Student: The target is a GreA/GreB family elongation factor from Hyphomicrobiales, possibly just one domain. Its site spans strands, helices and loops, mixing hydrophobic and charged residues.

Target: MTNLHDQPSIVISSNDYDQLERLAVTRLRSNPSTARVLADELDRATILPREDMARKVVTMHSELTFRDDTTDQTRRMTLVYPGEQDIALGRISVLTPVGAALIGLSEGQSIGWRTPTGERRRLTVLKVHSQPRRRRRIQR

Starting minibinder: MENFSAEELVRRGKKIAGAWFVDDIHARLGVRPLSEFSDEQLREASESFFYNFVNPENLLKEQ

Backbone model:
Amino acid sequence: MTNLHDQPSIVISSNDYDQLERLAVTRLRSNPSTARVLADELDRATILPREDMARKVVTMHSELTFRDDTTDQTRRMTLVYPGEQDIALGRISVLTPVGAALIGLSEGQSIGWRTPTGERRRLTVLKVHSQPRRRRRIQR
Amino acid sequence: MENFSAEELVRRGKKIAGAWFVDDIHARLGVRPLSEFSDEQLREASESFFYNFVNPENLLKEQ
């Protein structure tokens, strides 16, 4: 997976950053291309405390609507960790090209990439409906 | 995914992703019954869907 443009600025909460970094490292063997992309995004992210996160930023467990600019489809989804994925219910893992592309983007931002077969994909965040950060229980 | 026929990729896409999968195929190939597309069309569209939306581990898992 290779980005087509300069990478957009992304914002990650400090709680999400810790978990995403561990995920990226842990999954380098089983999903190396997407795990490396996620790791690279984390290296360039602006990291903020959860209370400082803007409401319009895609976080882990955010519900959002995006436009797939390749297919012109608009889809509603929830961004989740790999064990929580259920595509039929719109729960998309951050360790997929679509999920990795969306984490940390703000409403109105777009990101593009090229697949190994040469297909160009581009997504635009249209709306962040919820950010459950405010109701998140403390880490056990 | 080269180990799966186009028919098997479509069956798995419907099972894993339901309407998400079918809608993606339609957006790429047109709104027609999937049986009207060639095996090559279905394979390419299905593989693109799986690459972008599905962890490869989940595609190969036995449920």

Tutor: Every structure and outcome here is a computed prediction, not a measurement. Each trial mutates the best binder so far, called the reference.

Student: Binder Arg28 forms a salt bridge with target Glu119, and binder Glu57 with target Arg27. Arg28→Gly + Glu57→Arg: keep or toss?

Tutor: Toss; predicted binding worsens sharply, and no reliable pose emerges. Losing both charge pairs may be responsible, though glycine could also weaken helix 2.

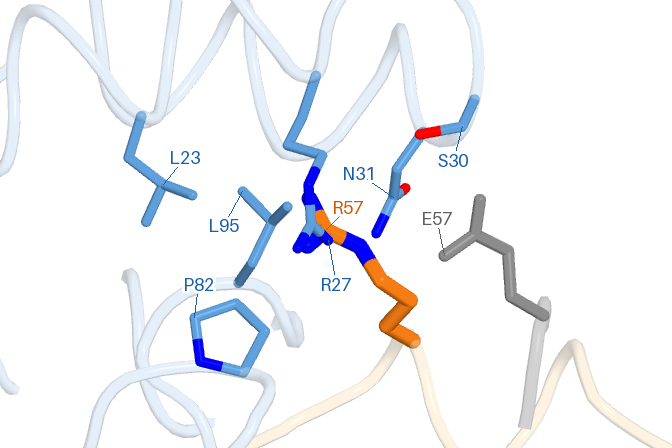
Glu57→Arg on the earlier pose, with the old side chain gray, the new orange, and target residues including Arg27 and Ser30 blue. The close-ups each come from a single predicted structure, whose polar contacts are dashed; only those that persist from model to model count as bonds in the text.

Student: Binder Ala27 rests against target Thr71 and Gln73. Is Ala27→Glu worth it?

Tutor: Probably not; binding is predicted to fall steeply. The binder cannot be placed with confidence, perhaps because a long, charged side chain fits poorly here.

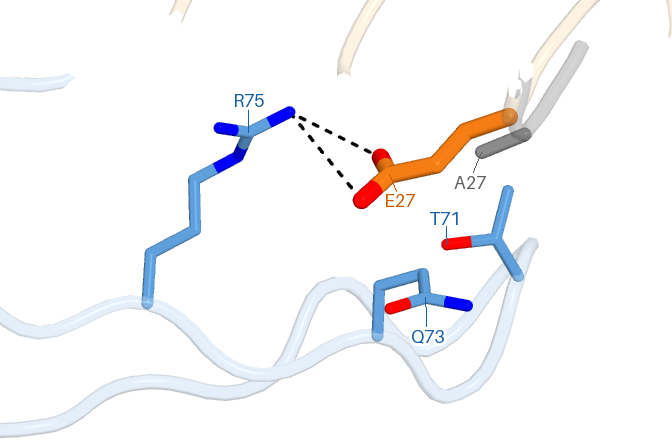
Ala27→Glu beside target Thr71, Gln73 and Arg75.

Student: Binder Trp20 lies against target Phe66, Arg75, Met77, Ile87, Gly90 and Ile92, and binder Tyr51 against target Pro97, Thr115 and Pro116. Would Trp20→Ile + Tyr51→Gln destabilise the complex?

Tutor: Yes, likely severely. The pose is uncertain, and both patches presumably miss their broad aromatic rings.

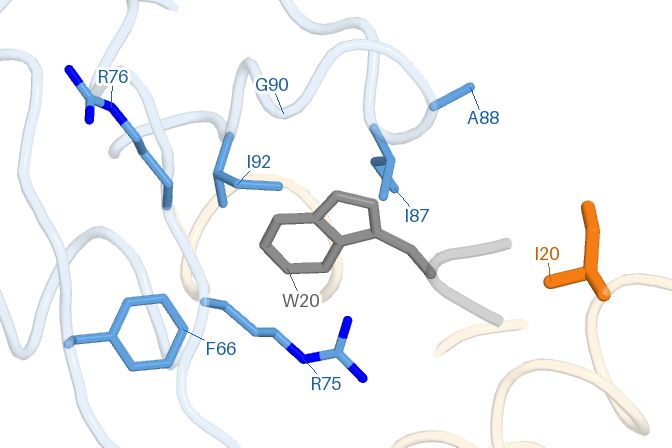
Trp20→Ile on the earlier pose, near target Phe66, Ile87 and Ile92.

Student: Is binding lost with Ala27→Phe + Glu57→Ala, which replace the partners of target Thr71 and Arg27?

Tutor: Yes, predicted binding declines. Without a dependable pose, crowding by the ring and loss of the salt bridge both remain plausible causes.

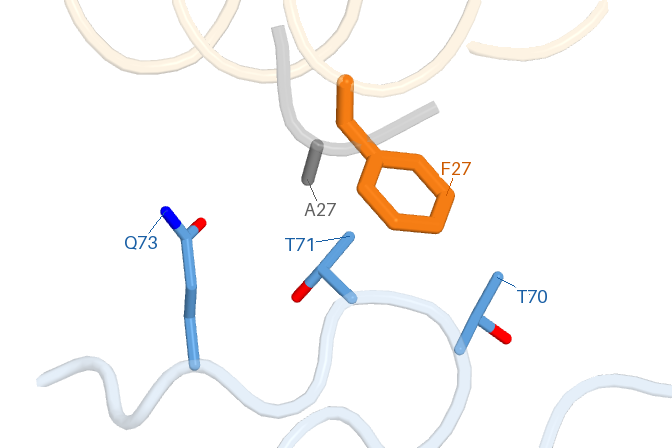
Ala27→Phe beside target Thr70, Thr71 and Gln73.

Student: Besides those two positions, binder Phe53 touches target Val98, and binder Asn58 grazes target Gln85. Keep or toss Ala27→Leu + Phe53→Leu + Glu57→Asp + Asn58→Leu?

Tutor: Toss; modelled binding worsens. No trustworthy pose results, and I cannot single out one mutation.

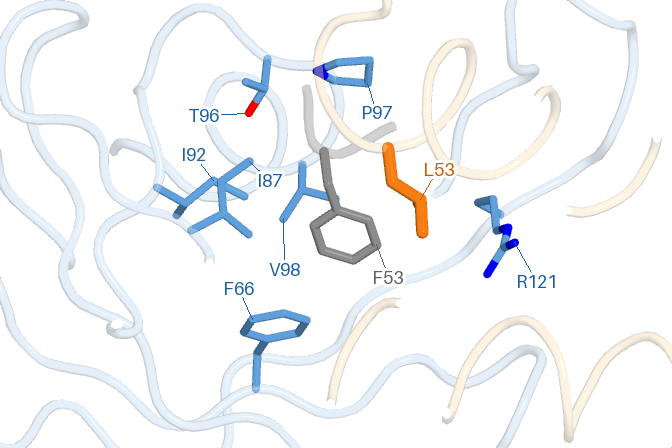
Phe53→Leu near target Phe66, Ile92 and Val98.

Student: Binder Ile16 and Phe49 skim target Ile87, binder Asp23 has a backbone hydrogen bond to target Gln73, and binder Glu57 pairs with target Arg27. Is Ile16→Tyr + Asp23→Gly + Phe49→Val + Glu57→Phe worthwhile?

Tutor: Probably not; a large drop in binding is predicted. Placement is unreliable, but a glycine in a helix and a missing charge pair could contribute.

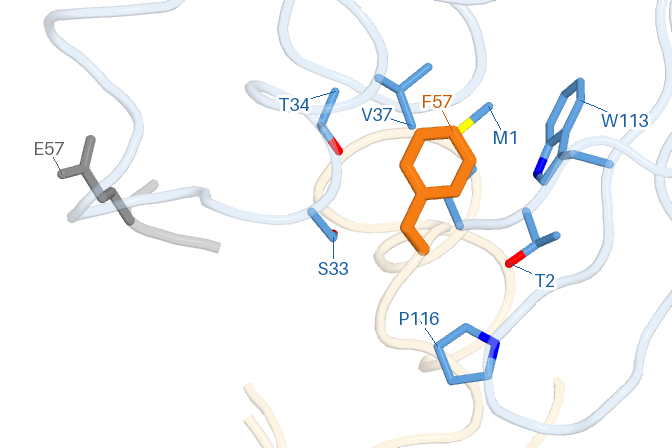
Glu57→Phe on the earlier pose, with target Ser33, Thr34 and Trp113.

Student: Would Trp20→Ala alone, on the patch around target Met77 and Ile92, destabilise the complex?

Tutor: Yes, the predicted loss is large. No convincing pose remains, suggesting that the tryptophan ring is a hydrophobic anchor a methyl group cannot replace.

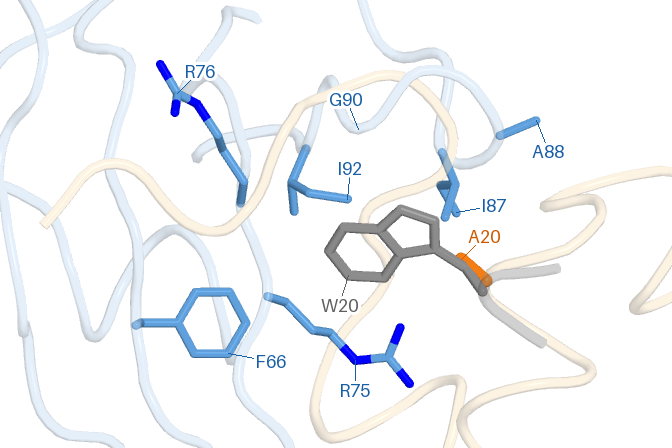
Trp20→Ala on the earlier pose, near target Arg75, Ile87 and Ile92.

Student: Binder Glu57 meets target Ser30 as well as Arg27. Is binding lost with Glu57→Lys?

Tutor: Yes, it is expected to decline. Lysine still touches Ser30 but cannot pair with the positive Arg27, which probably explains the cost.

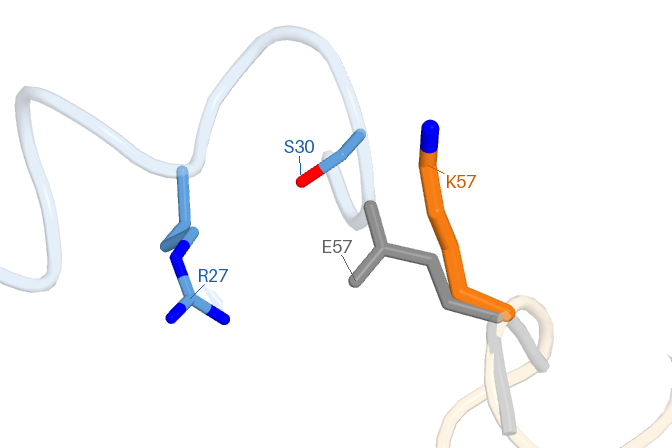
Glu57→Lys beside target Arg27 and Ser30.

Student: Binder Asn52, in helix 3, hydrogen-bonds to target Trp113, touches Arg121 and bonds backbone to backbone with Val98. Asn52→Leu: keep or toss?

Tutor: Keep; predicted binding improves, making this the reference. Leucine retains the backbone bond and nestles against all three residues, while binder Tyr51 takes over hydrogen bonding to Trp113. This largely nonpolar spot seems to prefer a hydrophobic side chain.

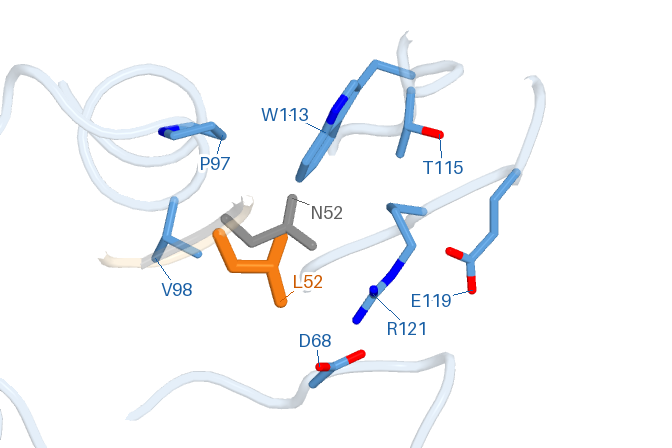
Asn52→Leu among target Val98, Trp113 and Arg121.

Student: Binder Asp24 now pairs with target Arg75 but sits near the target's negative Asp68. Binder Asn55 and Glu57 touch target Asn31 and Ser30 respectively, and binder Asn58 has no regular partner. Is Asp24→Tyr + Asn55→Met + Glu57→Asp + Asn58→Glu worth it?

Tutor: Probably, yes. A gain in binding is predicted, and all four join the reference. Tyr24 hydrogen-bonds to target Arg121 and Glu58 to target Gln85, while Asp57 makes no lasting contact. Met55 reaches from its loop to target Pro82, Gln85, Ser93 and Leu95. Added packing and relief of repulsion may both help.

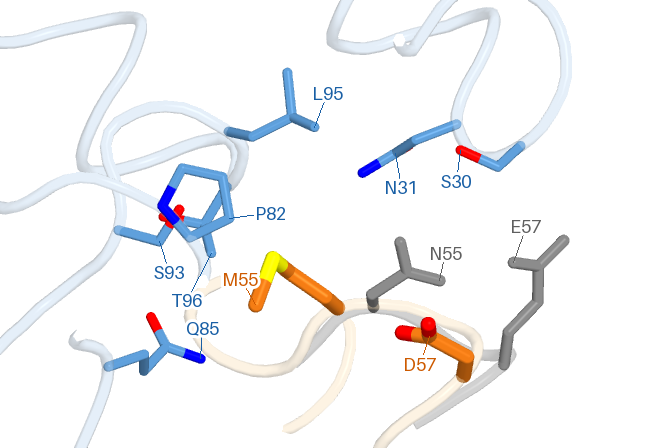
Asn55→Met + Glu57→Asp with target Ser30, Pro82, Gln85 and Leu95.

Student: Binder Leu52 contacts target Val98, Trp113 and Arg121, while binder Phe53 contacts target Phe66, Ile92 and Val98. Would Leu52→Ile + Phe53→Leu destabilise the complex?

Tutor: Yes, likely by a lot. Ile52 loses Trp113, and Leu53 only brushes the target. Shape appears to matter here as well as hydrophobicity.

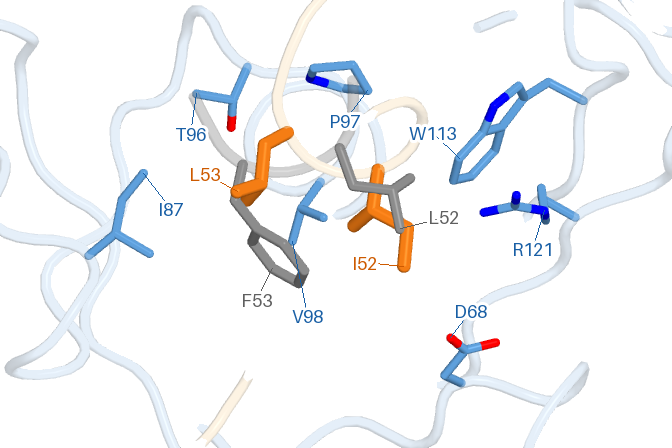
Leu52→Ile + Phe53→Leu near target Pro97, Val98 and Trp113.

Student: Is binding lost with Phe53→Ala + Met55→Phe, replacing the ring on target Phe66 and the chain on target Pro82?

Tutor: Yes, computed binding declines greatly. Ala53 hardly reaches the target, and Phe55 lies against target Thr34, Val37, Leu95, Thr96 and Pro97. That packing apparently cannot make up for what is removed.

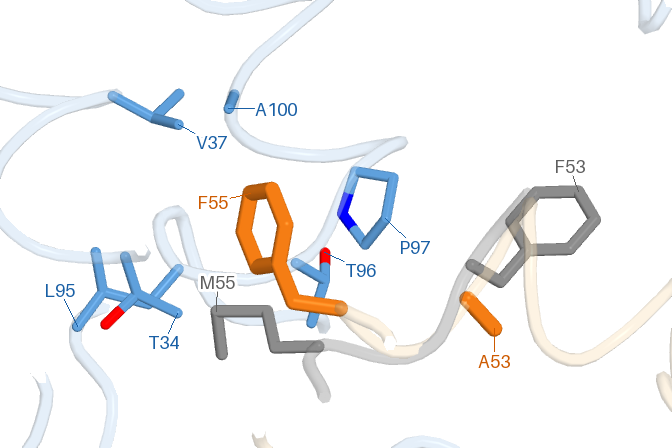
Phe53→Ala + Met55→Phe, with the old binder laid onto the new pose, near target Thr34, Val37 and Leu95.

Student: Leu52→Asn restores the original residue beside target Val98 and Trp113. Keep or toss?

Tutor: Toss; predicted binding is far weaker. Asparagine holds only the backbone bond to Val98, and binder Tyr51 loses its bond to Trp113, supporting the case for leucine's packing.

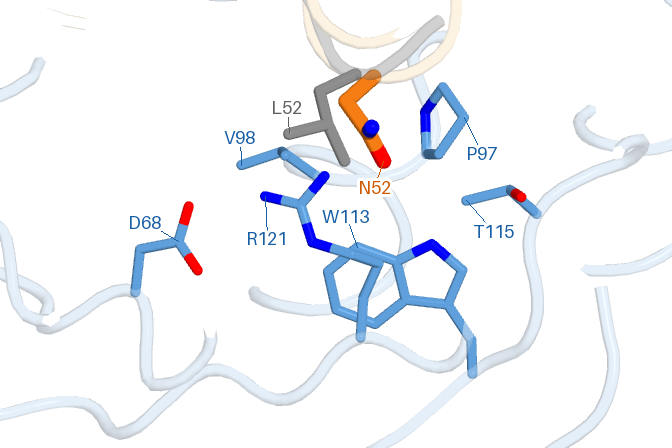
Leu52→Asn among target Val98, Trp113 and Arg121.

Student: Binder Ala17 touches target Ile87, and binder Tyr51 covers target Pro97, Thr115 and Pro116. Is Ala17→Tyr + Tyr51→Glu worth making?

Tutor: Probably not; binding is predicted to fall sharply. Tyr17 keeps the Ile87 contact. Glu51 pairs with target Arg121, but leaves both prolines and approaches the target's negative Glu119. The pose shifts and binder Trp20 and Phe53 lose some packing, so the damage may spread beyond the mutated positions.

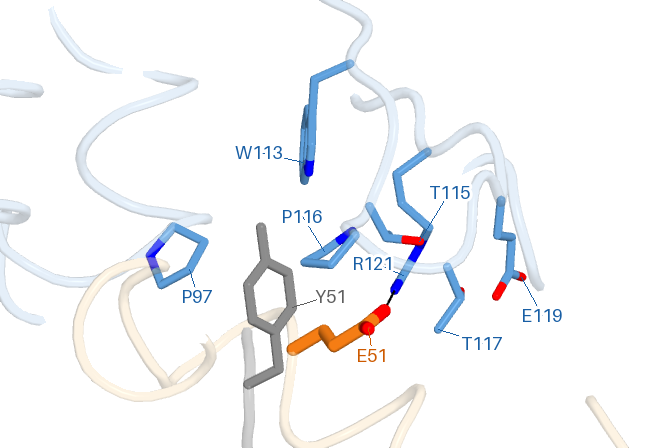
Tyr51→Glu near target Thr115, Glu119 and Arg121.

Student: Binder Ala19 has no consistent contact, and binder Pro56 leans on target Asn31. Would Ala19→Asp + Pro56→Glu destabilise the complex?

Tutor: No, it is likely stabilised, and both enter the reference. Glu56 hydrogen-bonds to the side chains and backbone of target Ser33 and Thr34, and through its own backbone to Asn31. Binder Asp57 also settles against target Ser30 and Asn31. A carboxylate suits these hydroxyl and amide groups, and Asp19 still lacks a partner, so Glu56 is the likelier contributor, though it is not tested alone.

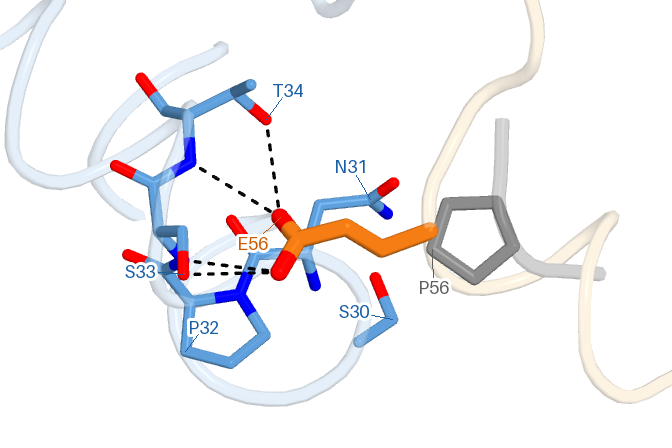
Pro56→Glu beside target Asn31, Ser33 and Thr34.

Student: Is binding lost with Trp20→Gln + Tyr51→Lys, replacing the rings on target Met77 and Pro116?

Tutor: Yes, modelled binding declines. Gln20 contacts only target Ala88, and Lys51 just grazes target Pro97 and Thr117. Flexible polar chains seem poor substitutes for these rings.

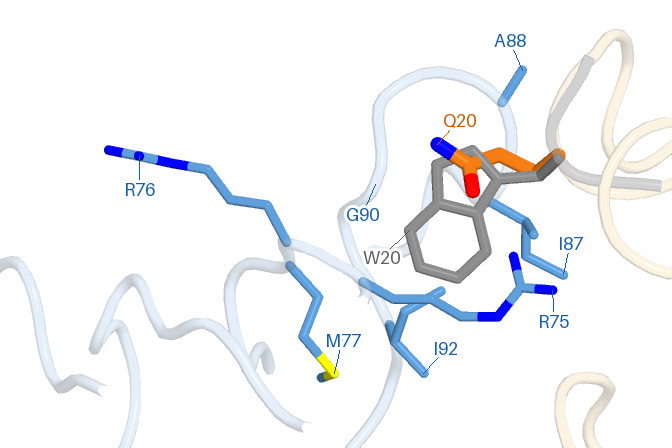
Trp20→Gln near target Met77, Ile87 and Ala88.

Student: Binder Arg28 pairs with target Glu119 but lies near the target's positive Arg121. Arg28→Tyr: keep or toss?

Tutor: Either; predicted binding is about the same, so the reference stands. Tyrosine rests on target Thr70 and Thr71. New packing and less repulsion may offset the lost salt bridge.

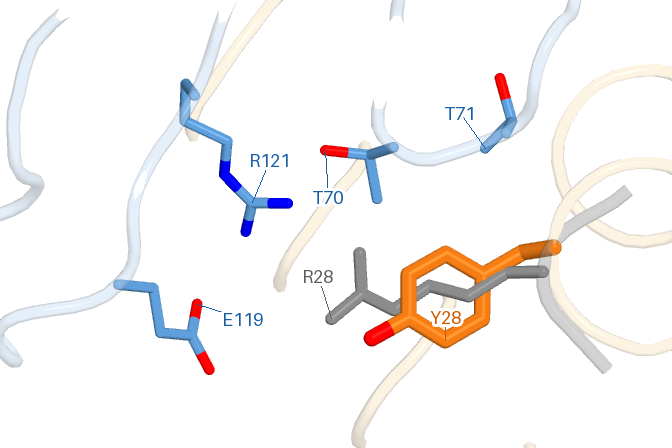
Arg28→Tyr with target Thr70, Thr71, Glu119 and Arg121.

Student: Binder Asp23 has its backbone bond to target Gln73 and now a salt bridge with target Arg75. Is Asp23→Asn worth it?

Tutor: Not for binding; no real change is expected, and Asp23 stays. Asparagine keeps just the backbone bond, suggesting that the salt bridge adds little.

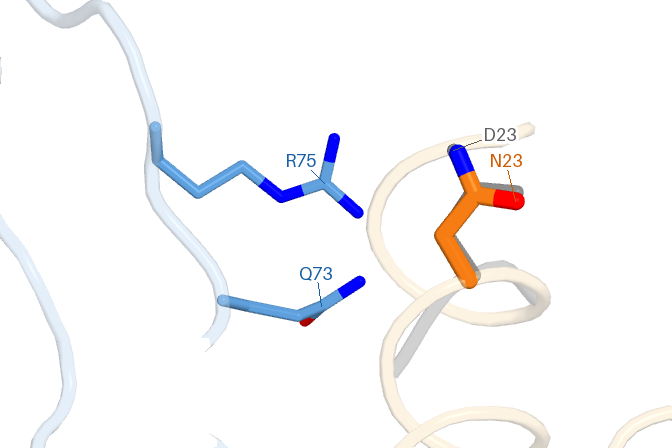
Asp23→Asn beside target Gln73 and Arg75.

Student: Binder Phe53 sits on target Phe66, Ile92 and Val98, and binder Glu56 bonds to target Asn31, Ser33 and Thr34. Would Phe53→His + Glu56→Gln destabilise the complex?

Tutor: Yes, it is likely destabilised. His53 retains only a backbone bond to target Gln85, and Gln56 loses Thr34. Both the more polar ring and the missing charge could matter.

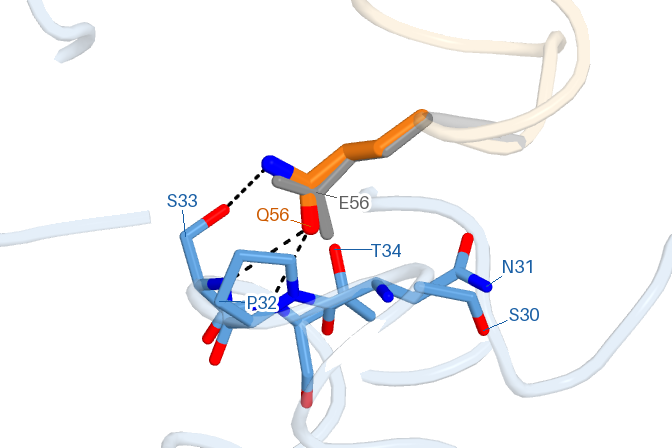
Glu56→Gln beside target Asn31, Ser33 and Thr34.

Student: Which design is best overall?

Tutor: The one carrying Ala19→Asp + Asp24→Tyr + Asn52→Leu + Asn55→Met + Pro56→Glu + Glu57→Asp + Asn58→Glu. It is predicted to bind far better than the start, with a confidently modelled interface.

Its sequence: MENFSAEELVRRGKKIAGDWFVDYIHARLGVRPLSEFSDEQLREASESFFYLFVMEDELLKEQ

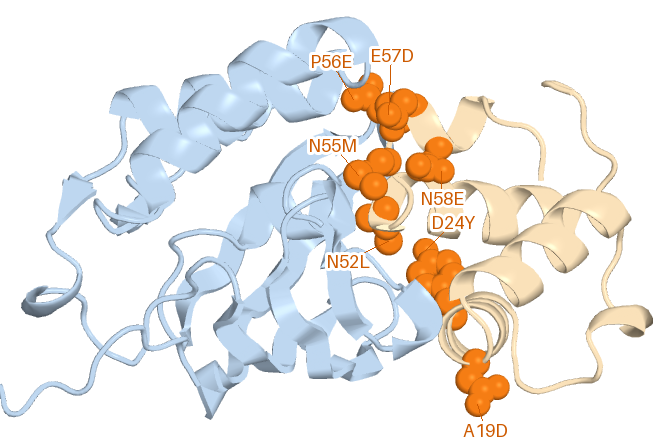
The whole final complex, target pale blue and binder pale orange, with side chains that differ from the start as orange spheres.

Student: So what does this target want from a binder?

Tutor: The predictions favor a hydrophobic centre: binder Trp20 on target Met77, Ile87 and Ile92, and binder Tyr51, Leu52 and Phe53 around target Pro97, Val98 and Trp113. Single mutations support Trp20 and Leu52, while the evidence for the other two comes from combinations.

Around that centre, they favor a small binder residue at 27 and, less certainly, tyrosine at 24, methionine at 55 and glutamate at 56, facing target Ser33 and Thr34. Charge looks dispensable at binder position 23 or 28. The predictions argue against shrinking the central aromatics or making them more polar, enlarging Ala27, and placing a positive charge at 57, near target Arg27.